Our target was a polyketide cyclase from Paracoccus, possibly just one domain of it: MSPEARLVRDFWQAMNANDWAGVAERYLAHDFTGLWPQSAEIIDGRDQFVAVNGAFPGQGGWQFEVITLLSEGEQVVSDTRVTQLDLQIVARVITFHRIRNGLIAQQTEFWPDPYPVPEWRSGLLATDPQAARF

We started from this 66-residue minibinder: MDAIWGIKSERQARDRARSWHEEIEEARREGSPIARLKAAAYELIRERAREYFGRKLGLAEAFAPR

A model of the two together, with the target as the first chain:
Amino acid sequence: MSPEARLVRDFWQAMNANDWAGVAERYLAHDFTGLWPQSAEIIDGRDQFVAVNGAFPGQGGWQFEVITLLSEGEQVVSDTRVTQLDLQIVARVITFHRIRNGLIAQQTEFWPDPYPVPEWRSGLLATDPQAARF
Amino acid sequence: MDAIWGIKSERQARDRARSWHEEIEEARREGSPIARLKAAAYELIRERAREYFGRKLGLAEAFAPR
């Protein structure tokens, strides 16, 4: 596993403490930017990373499980399951990380939504929520 | 529904689509395997926006592939 991939794995593992300030200080560059293209939101700096994560309900109960990591040079892509079970939230985030000087300098996050089987292929394939887990 | 995307006007749709297009083109110029995945991620959200706003008249063309 590359140093860049280990950094991102450790970043997501540290997120499980829900200590956003500690994560920002240890893992993010001082000029960190986070991008959410679906909403066009920008997280400008460590303080905004802390503020936005701290604004979610259910603090202390957010869990982050890395499913897949891919790394190439100073770029990493992570596929992370995000849950808050007290709030019955199960989500997934695909994040493109850019590493600089041993810190995460940028993250671009895509948040896919689950969707029902479209009518035009209804009944064509079996469903298995355990085998094809979101 | 338009609140899910934060898009409330044709101008906002065109600005968003331009931003995504620029990211796709930058990733294609870089050409690395991860850059190609990033381009694909932007293409997928563009297609979802096109489907969503295709049902709301006048906005689907903003998200057409370039």

Let me walk you across the site. The target's strands presented a hydrophobic patch of Val77, Ile94, Phe96 and Phe110, with polar Glu72, Gln75 and Arg98 toward one end and a helical turn, Pro37 to Ser39, toward the other. The binder's third helix lay along the patch, and its second helix reached both ends.

All the structures and binding effects here were computed rather than measured, and could be mistaken. Each trial altered the best binder so far, which I'll call the reference.

## Trial 1: Ala35Ser

The way I see it, Ala35Ser was a non-event for predicted binding. This third-helix alanine had no lasting contact, whereas serine hydrogen-bonded to the target's Gln75. Such a bond may merely replace one to water. We kept the starting design.

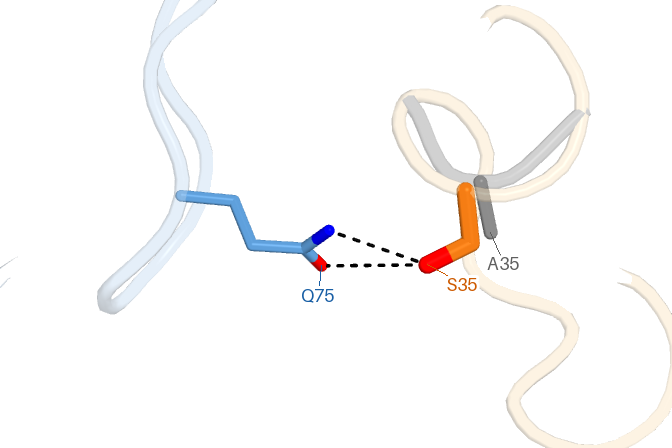
Ala35Ser beside Gln75, with the old side chain in gray, the new one in orange and the target in blue. In every panel, a dashed line is a polar contact in that particular model; the text follows the consensus of the predictions, so the two can differ.

## Trial 2: Ala35Ser and Ala41Met

Compared with the reference, the binder carrying Ala35Ser and Ala41Met showed a gain in predicted affinity. Ser35 again bonded to the target's Gln75. Ala41, on the third helix, had touched the target's Phe96 and Phe110; methionine also reached Ile94, and the binder's Leu37 now met Val77. Since serine alone had changed little, I'd credit methionine, probably for filling out the hydrophobic patch. Both replacements were carried forward.

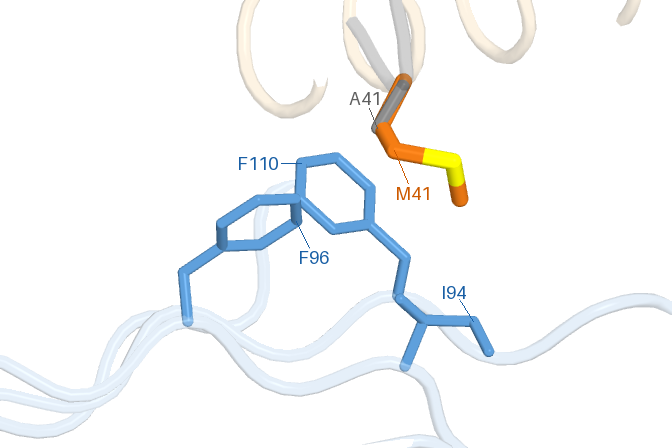
Ala41Met with the target's Ile94, Phe96 and Phe110.

## Trial 3: Lys38Val

With Lys38Val, predicted affinity fell sharply. This third-helix lysine had lain against the target's Phe96 and Thr108, and the variant could not be placed reliably. Remember that much of lysine is hydrocarbon chain. Valine may have lacked the reach, and it also suits helices less well. The reference stood.

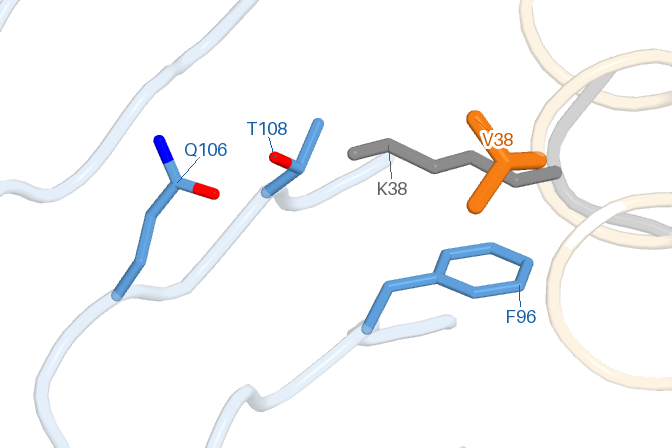
Lys38Val laid onto the earlier pose, with the target's Phe96, Gln106 and Thr108.

## Trial 4: Glu30Gln and Lys38Arg

For the Glu30Gln and Lys38Arg variant, computed affinity held about steady. Arginine, also long, kept contact with the target's Phe96, though not Thr108. On the second helix, Gln30 gave up the salt bridge to the target's Arg98 and only grazed Gln75. The binder's Ser32 switched its hydrogen bond from Gln75 to Glu72, Ser35 lost its bond, and Trp20 eased off Pro37. Apparently this polar edge could rearrange at little net cost. We kept neither replacement.

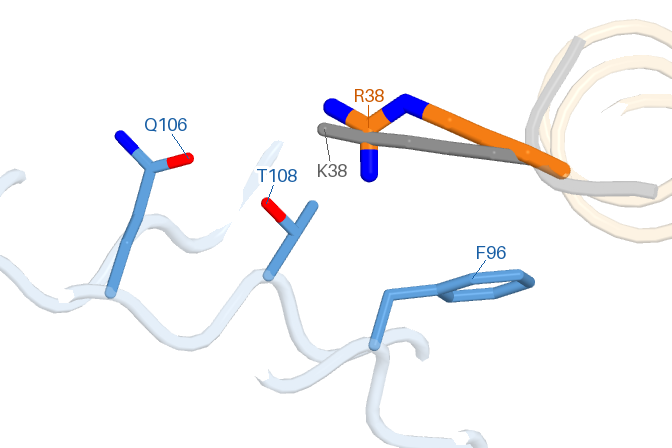
Lys38Arg with the target's Phe96, Gln106 and Thr108.

## Trial 5: Lys38Gly

With Lys38Gly, the predictions said, the binder might well bind far less avidly. No trustworthy complex emerged. Glycine left nothing to cover the target's Phe96 and Thr108 and could have loosened the helix, which fitted a need for a long, helix-friendly residue here. Lysine stayed.

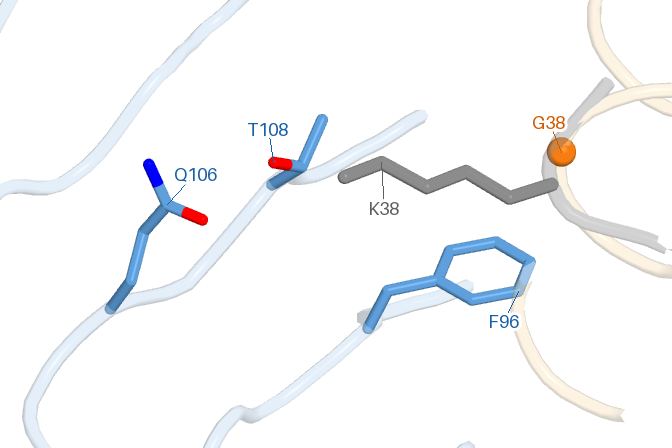
Lys38Gly superposed on the earlier pose, near the target's Phe96, Gln106 and Thr108.

## Trial 6: Glu30Gln and Lys38Val

As I read it, Glu30Gln with Lys38Val was a heavy loss for predicted binding. The pair removed the charge facing the target's Arg98 and the long chain over Phe96, and the binder's position became uncertain. Valine alone had already done as badly, and glutamine offered no rescue. We dropped both.

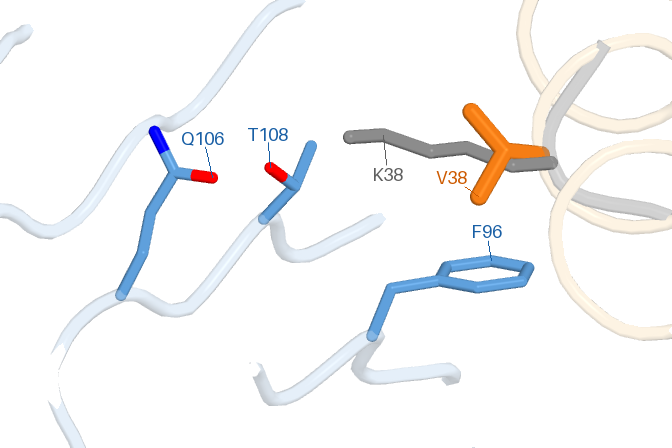
Lys38Val placed on the earlier pose, beside the target's Phe96, Gln106 and Thr108.

## Trial 7: Tyr42Gln and Ile45Gln

Against the reference, the binder carrying Tyr42Gln and Ile45Gln showed a large loss of predicted affinity. Both original third-helix residues had rested on the target's Pro37 and Phe110, with Ile45 also touching Gln38. The variant found no dependable placement. Polar amides presumably made poor partners for those nonpolar rings, though I can't divide the blame. Neither was kept.

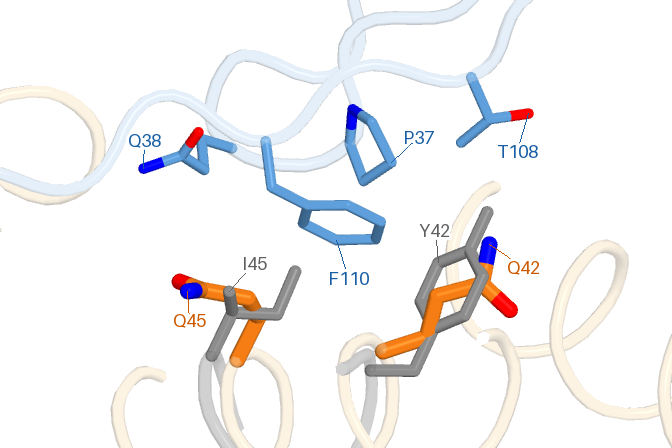
Tyr42Gln and Ile45Gln with the target's Pro37, Gln38, Thr108 and Phe110.

## Trial 8: Tyr42Val and Arg48Thr

With Tyr42Val and Arg48Thr, modelled affinity dropped steeply. Again there was no credible complex to inspect. Arg48, farther along the third helix, had only brushed the target's Asp113, so I suspect the loss of tyrosine's ring from Pro37 and Phe110. But two beta-branched residues could also have strained the helix. The reference stayed.

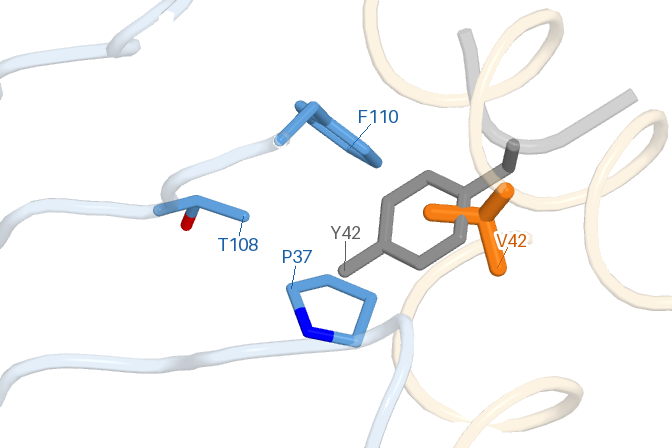
Tyr42Val with the target's Pro37, Thr108 and Phe110.

## Trial 9: Ile4Glu and Arg16Lys

For the Ile4Glu and Arg16Lys variant, predicted affinity declined greatly. In the first helix, Ile4 had grazed the target's Gln38; glutamate made no lasting contact, and the binder's Trp5 lost its packing there. In the second, Arg16 had hydrogen-bonded to Gln38's backbone and leaned on Ala40, while lysine only skimmed Pro37 through Ala40. This end seemed to loosen, through either replacement or both, and we discarded them.

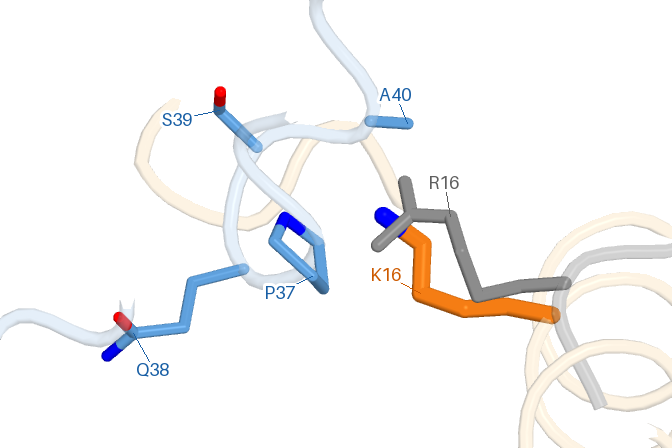
Arg16Lys with the target's Pro37, Gln38, Ser39 and Ala40.

## Trial 10: Ile4Phe and Ile34Leu

With Ile4Phe and Ile34Leu, the binder was expected to bind much as before. Phe4 only grazed the target's Gln38, as isoleucine had. On the third helix, Leu34 retained the target's Ser71, Glu72, Gln75 and Val77, while trading Val76 and Phe96 for Leu70. That looked like an even exchange between similar hydrophobic residues, and the reference stood.

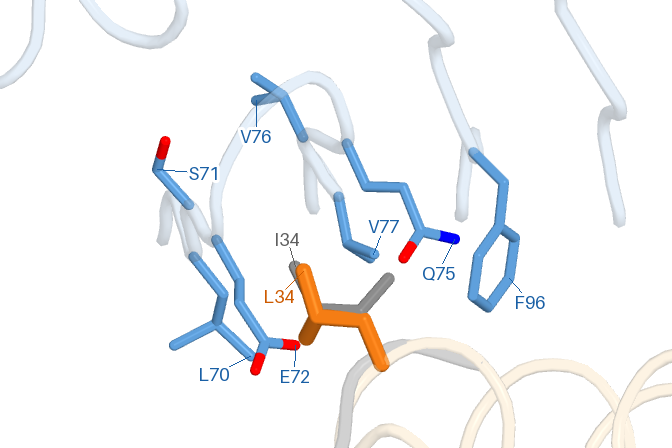
Ile34Leu among the target's Leu70, Ser71, Glu72, Gln75, Val76, Val77 and Phe96.

## Trial 11: Pro33Asp and Lys38Arg

To my eye, Pro33Asp with Lys38Arg was a major loss for predicted binding. Pro33, at the start of the third helix, had rested against the target's Glu72, and Lys38 against Phe96 and Thr108. The variant could not be docked with any certainty. Arg38 had been tolerated alongside Gln30, so I suspect repulsion between aspartate and Glu72, though aspartate was never tried alone. We kept neither.

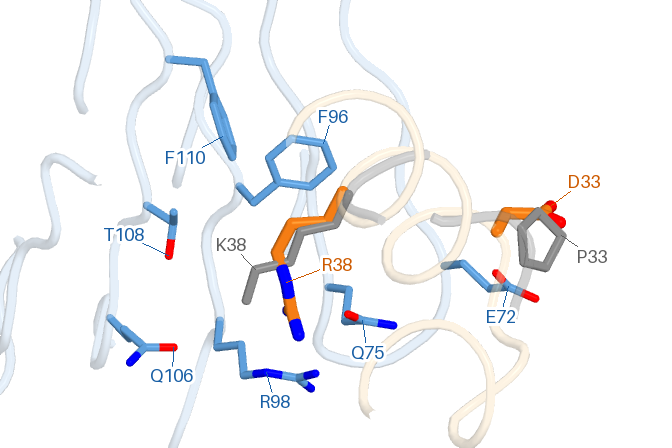
Pro33Asp and Lys38Arg laid onto the earlier pose, with target residues including Glu72, Phe96 and Arg98.

## Trial 12: Ile4Val

Relative to the reference, the binder carrying Ile4Val showed essentially no change in computed affinity. Shortening the side chain removed a faint touch on the target's Gln38, which had probably contributed little. Isoleucine stayed.

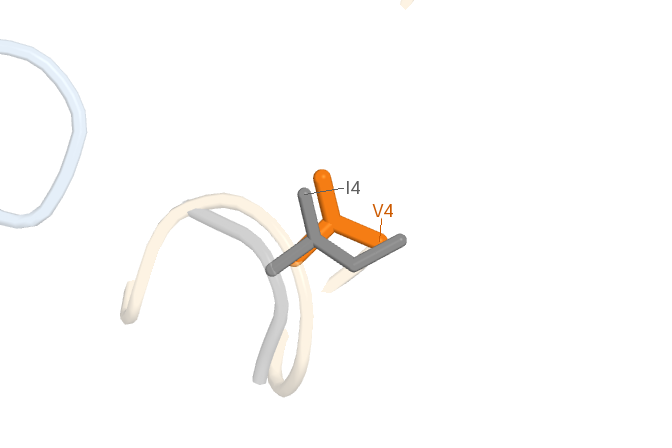
Ile4Val, with no target residue near enough to be drawn.

## Trial 13: Lys8Phe and Pro33Arg

With Lys8Phe and Pro33Arg, predicted affinity rose. Lys8, in a loop, had made no lasting contact, but phenylalanine settled against the target's Ser39. Where proline had simply touched the target's Glu72, Arg33 formed a salt bridge and a hydrogen bond from its own backbone, which proline cannot donate.

The binder also shifted: Met1 engaged the target's Gln38 and Asp113, and Ile4 met Ser39. Meanwhile Trp5 lost its packing on Gln38, Arg16 its hydrogen bond there, and Ile45 its contact with Pro37. Either replacement could have driven the gain, and both entered the reference.

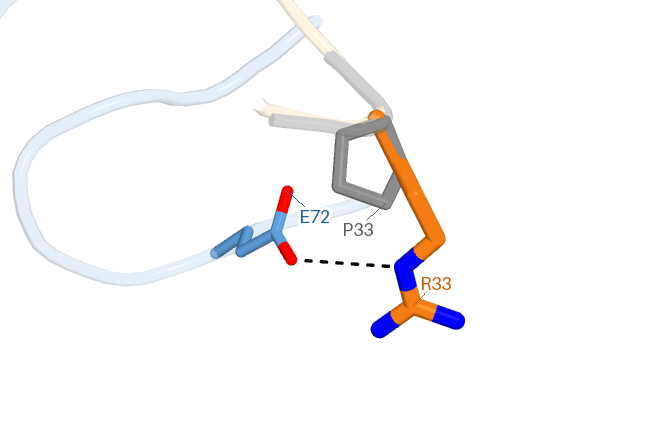
Pro33Arg beside the target's Glu72.

## Trial 14: Arg16Met

For the Arg16Met variant, predicted affinity improved. Arginine, already without its hydrogen bond, had leaned on the target's Ala40, and methionine did likewise. An uncharged chain plausibly suited that nonpolar spot better. The binder's Phe8 now reached Ala40 too, Met1 pressed against Asp113, and Tyr42 took over the Thr108 contact from Lys38. We carried methionine forward.

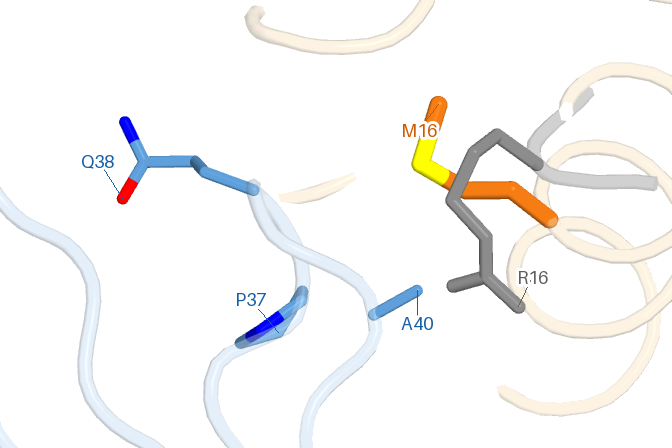
Arg16Met with the target's Pro37, Gln38 and Ala40.

## Trial 15: Ser35Lys

With Ser35Lys, by prediction, the binder might well bind less avidly. Serine had hydrogen-bonded to the target's Gln75; lysine merely lay against it and brought a positive charge near Arg98. Although the binder's Lys38 regained Thr108, Glu30 lost its salt bridge, Ser32 its bond to Gln75, and Met16 its contact with Ala40. Since alanine had served as well as serine, I'd blame charge or bulk more than serine's missing bond. Serine remained.

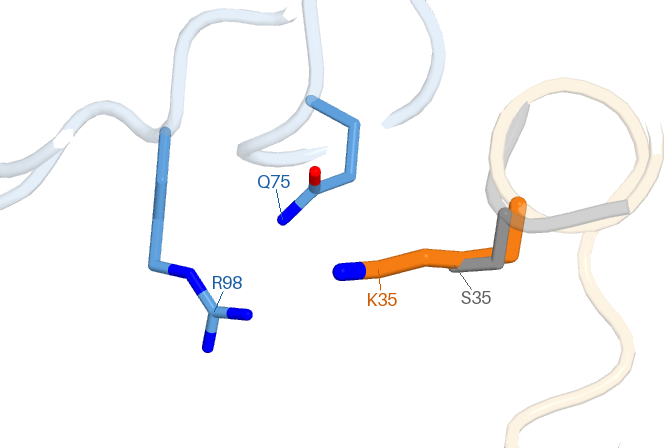
Ser35Lys with the target's Gln75 and Arg98.

## Trial 16: Trp20Tyr and Tyr42Ile

The way I see it, Trp20Tyr with Tyr42Ile was a severe loss for modelled binding. On the second helix, Tyr20 preserved tryptophan's packing and hydrogen bond to the backbone of the target's Pro37. Ile42 kept Pro37 and Phe110 but gave Thr108 back to the binder's Lys38. Elsewhere, the binder's Glu23 gained the target's Leu35, while Met1, Phe8 and Leu37 lost packing against Asp113, Ser39 and Val77, respectively.

These shifts didn't fully explain so large a drop. Every variant lacking Tyr42 had fared badly, but always with a second replacement. We kept both original residues.

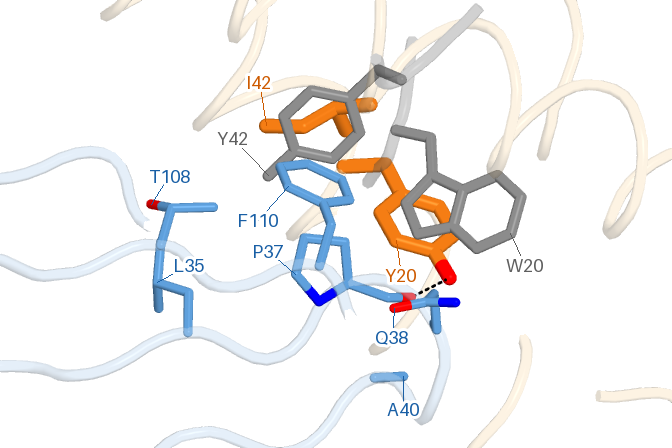
Trp20Tyr and Tyr42Ile with target residues including Pro37, Thr108 and Phe110.

## Trial 17: Phe8Tyr

In comparison to the reference, the binder carrying Phe8Tyr showed a loss of predicted affinity. Phenylalanine had nestled against the target's Ser39 and Ala40, and tyrosine exchanged that for a hydrogen bond to Ser39's backbone. The packing was apparently worth more, so phenylalanine stayed.

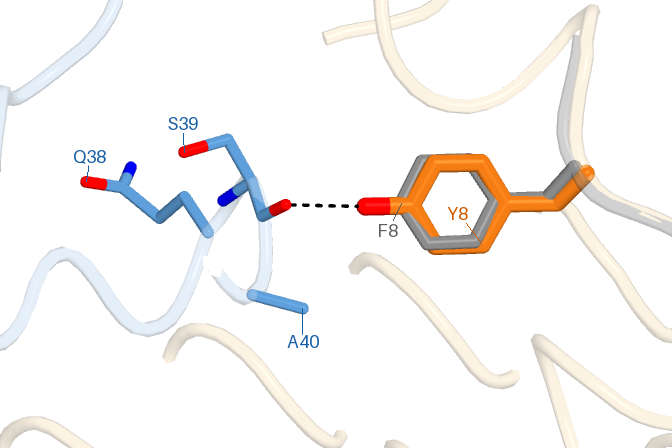
Phe8Tyr with the target's Gln38, Ser39 and Ala40.

## What the target asked for

The best design overall came from trial 14: MDAIWGIFSERQARDMARSWHEEIEEARREGSRISRLKAAMYELIRERAREYFGRKLGLAEAFAPR

It carried Lys8Phe, Arg16Met, Pro33Arg, Ala35Ser and Ala41Met. Its interface was modelled with confidence, and its predicted binding was far better than at the start.

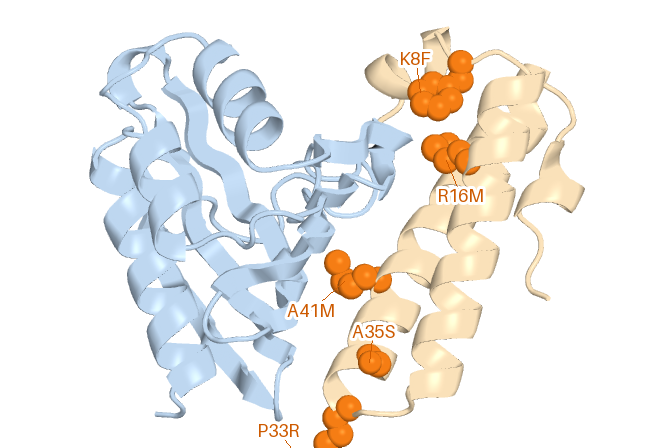
The final complex, with the target pale blue, the binder pale orange and the replaced side chains as orange spheres.

So what did the predictions favor? At the center, they favored a helix covering the target's hydrophobic patch: isoleucine or leucine at binder position 34, Leu37 beside it, a long lysine or arginine at 38 over Phe96, and methionine at 41 reaching Ile94. Tyr42 and Ile45 covered the target's Pro37 and Phe110, with Trp20 also on Pro37, though none of those three was tested alone.

Near the target's Ser39 and Ala40, they favored nonpolar side chains, phenylalanine at binder position 8 and methionine at 16. At the polar edge, they favored a small residue at 35 and possibly arginine at 33, whose backbone bond to the target's Glu72 persisted in the final model while its salt bridge did not.

They argued against valine or glycine at 38, lysine at 35 and tyrosine at 8, and more tentatively against an acid at 33 or smaller or more polar residues at 42 and 45. Above all, they favored keeping close nonpolar contact over trading it for another hydrogen bond.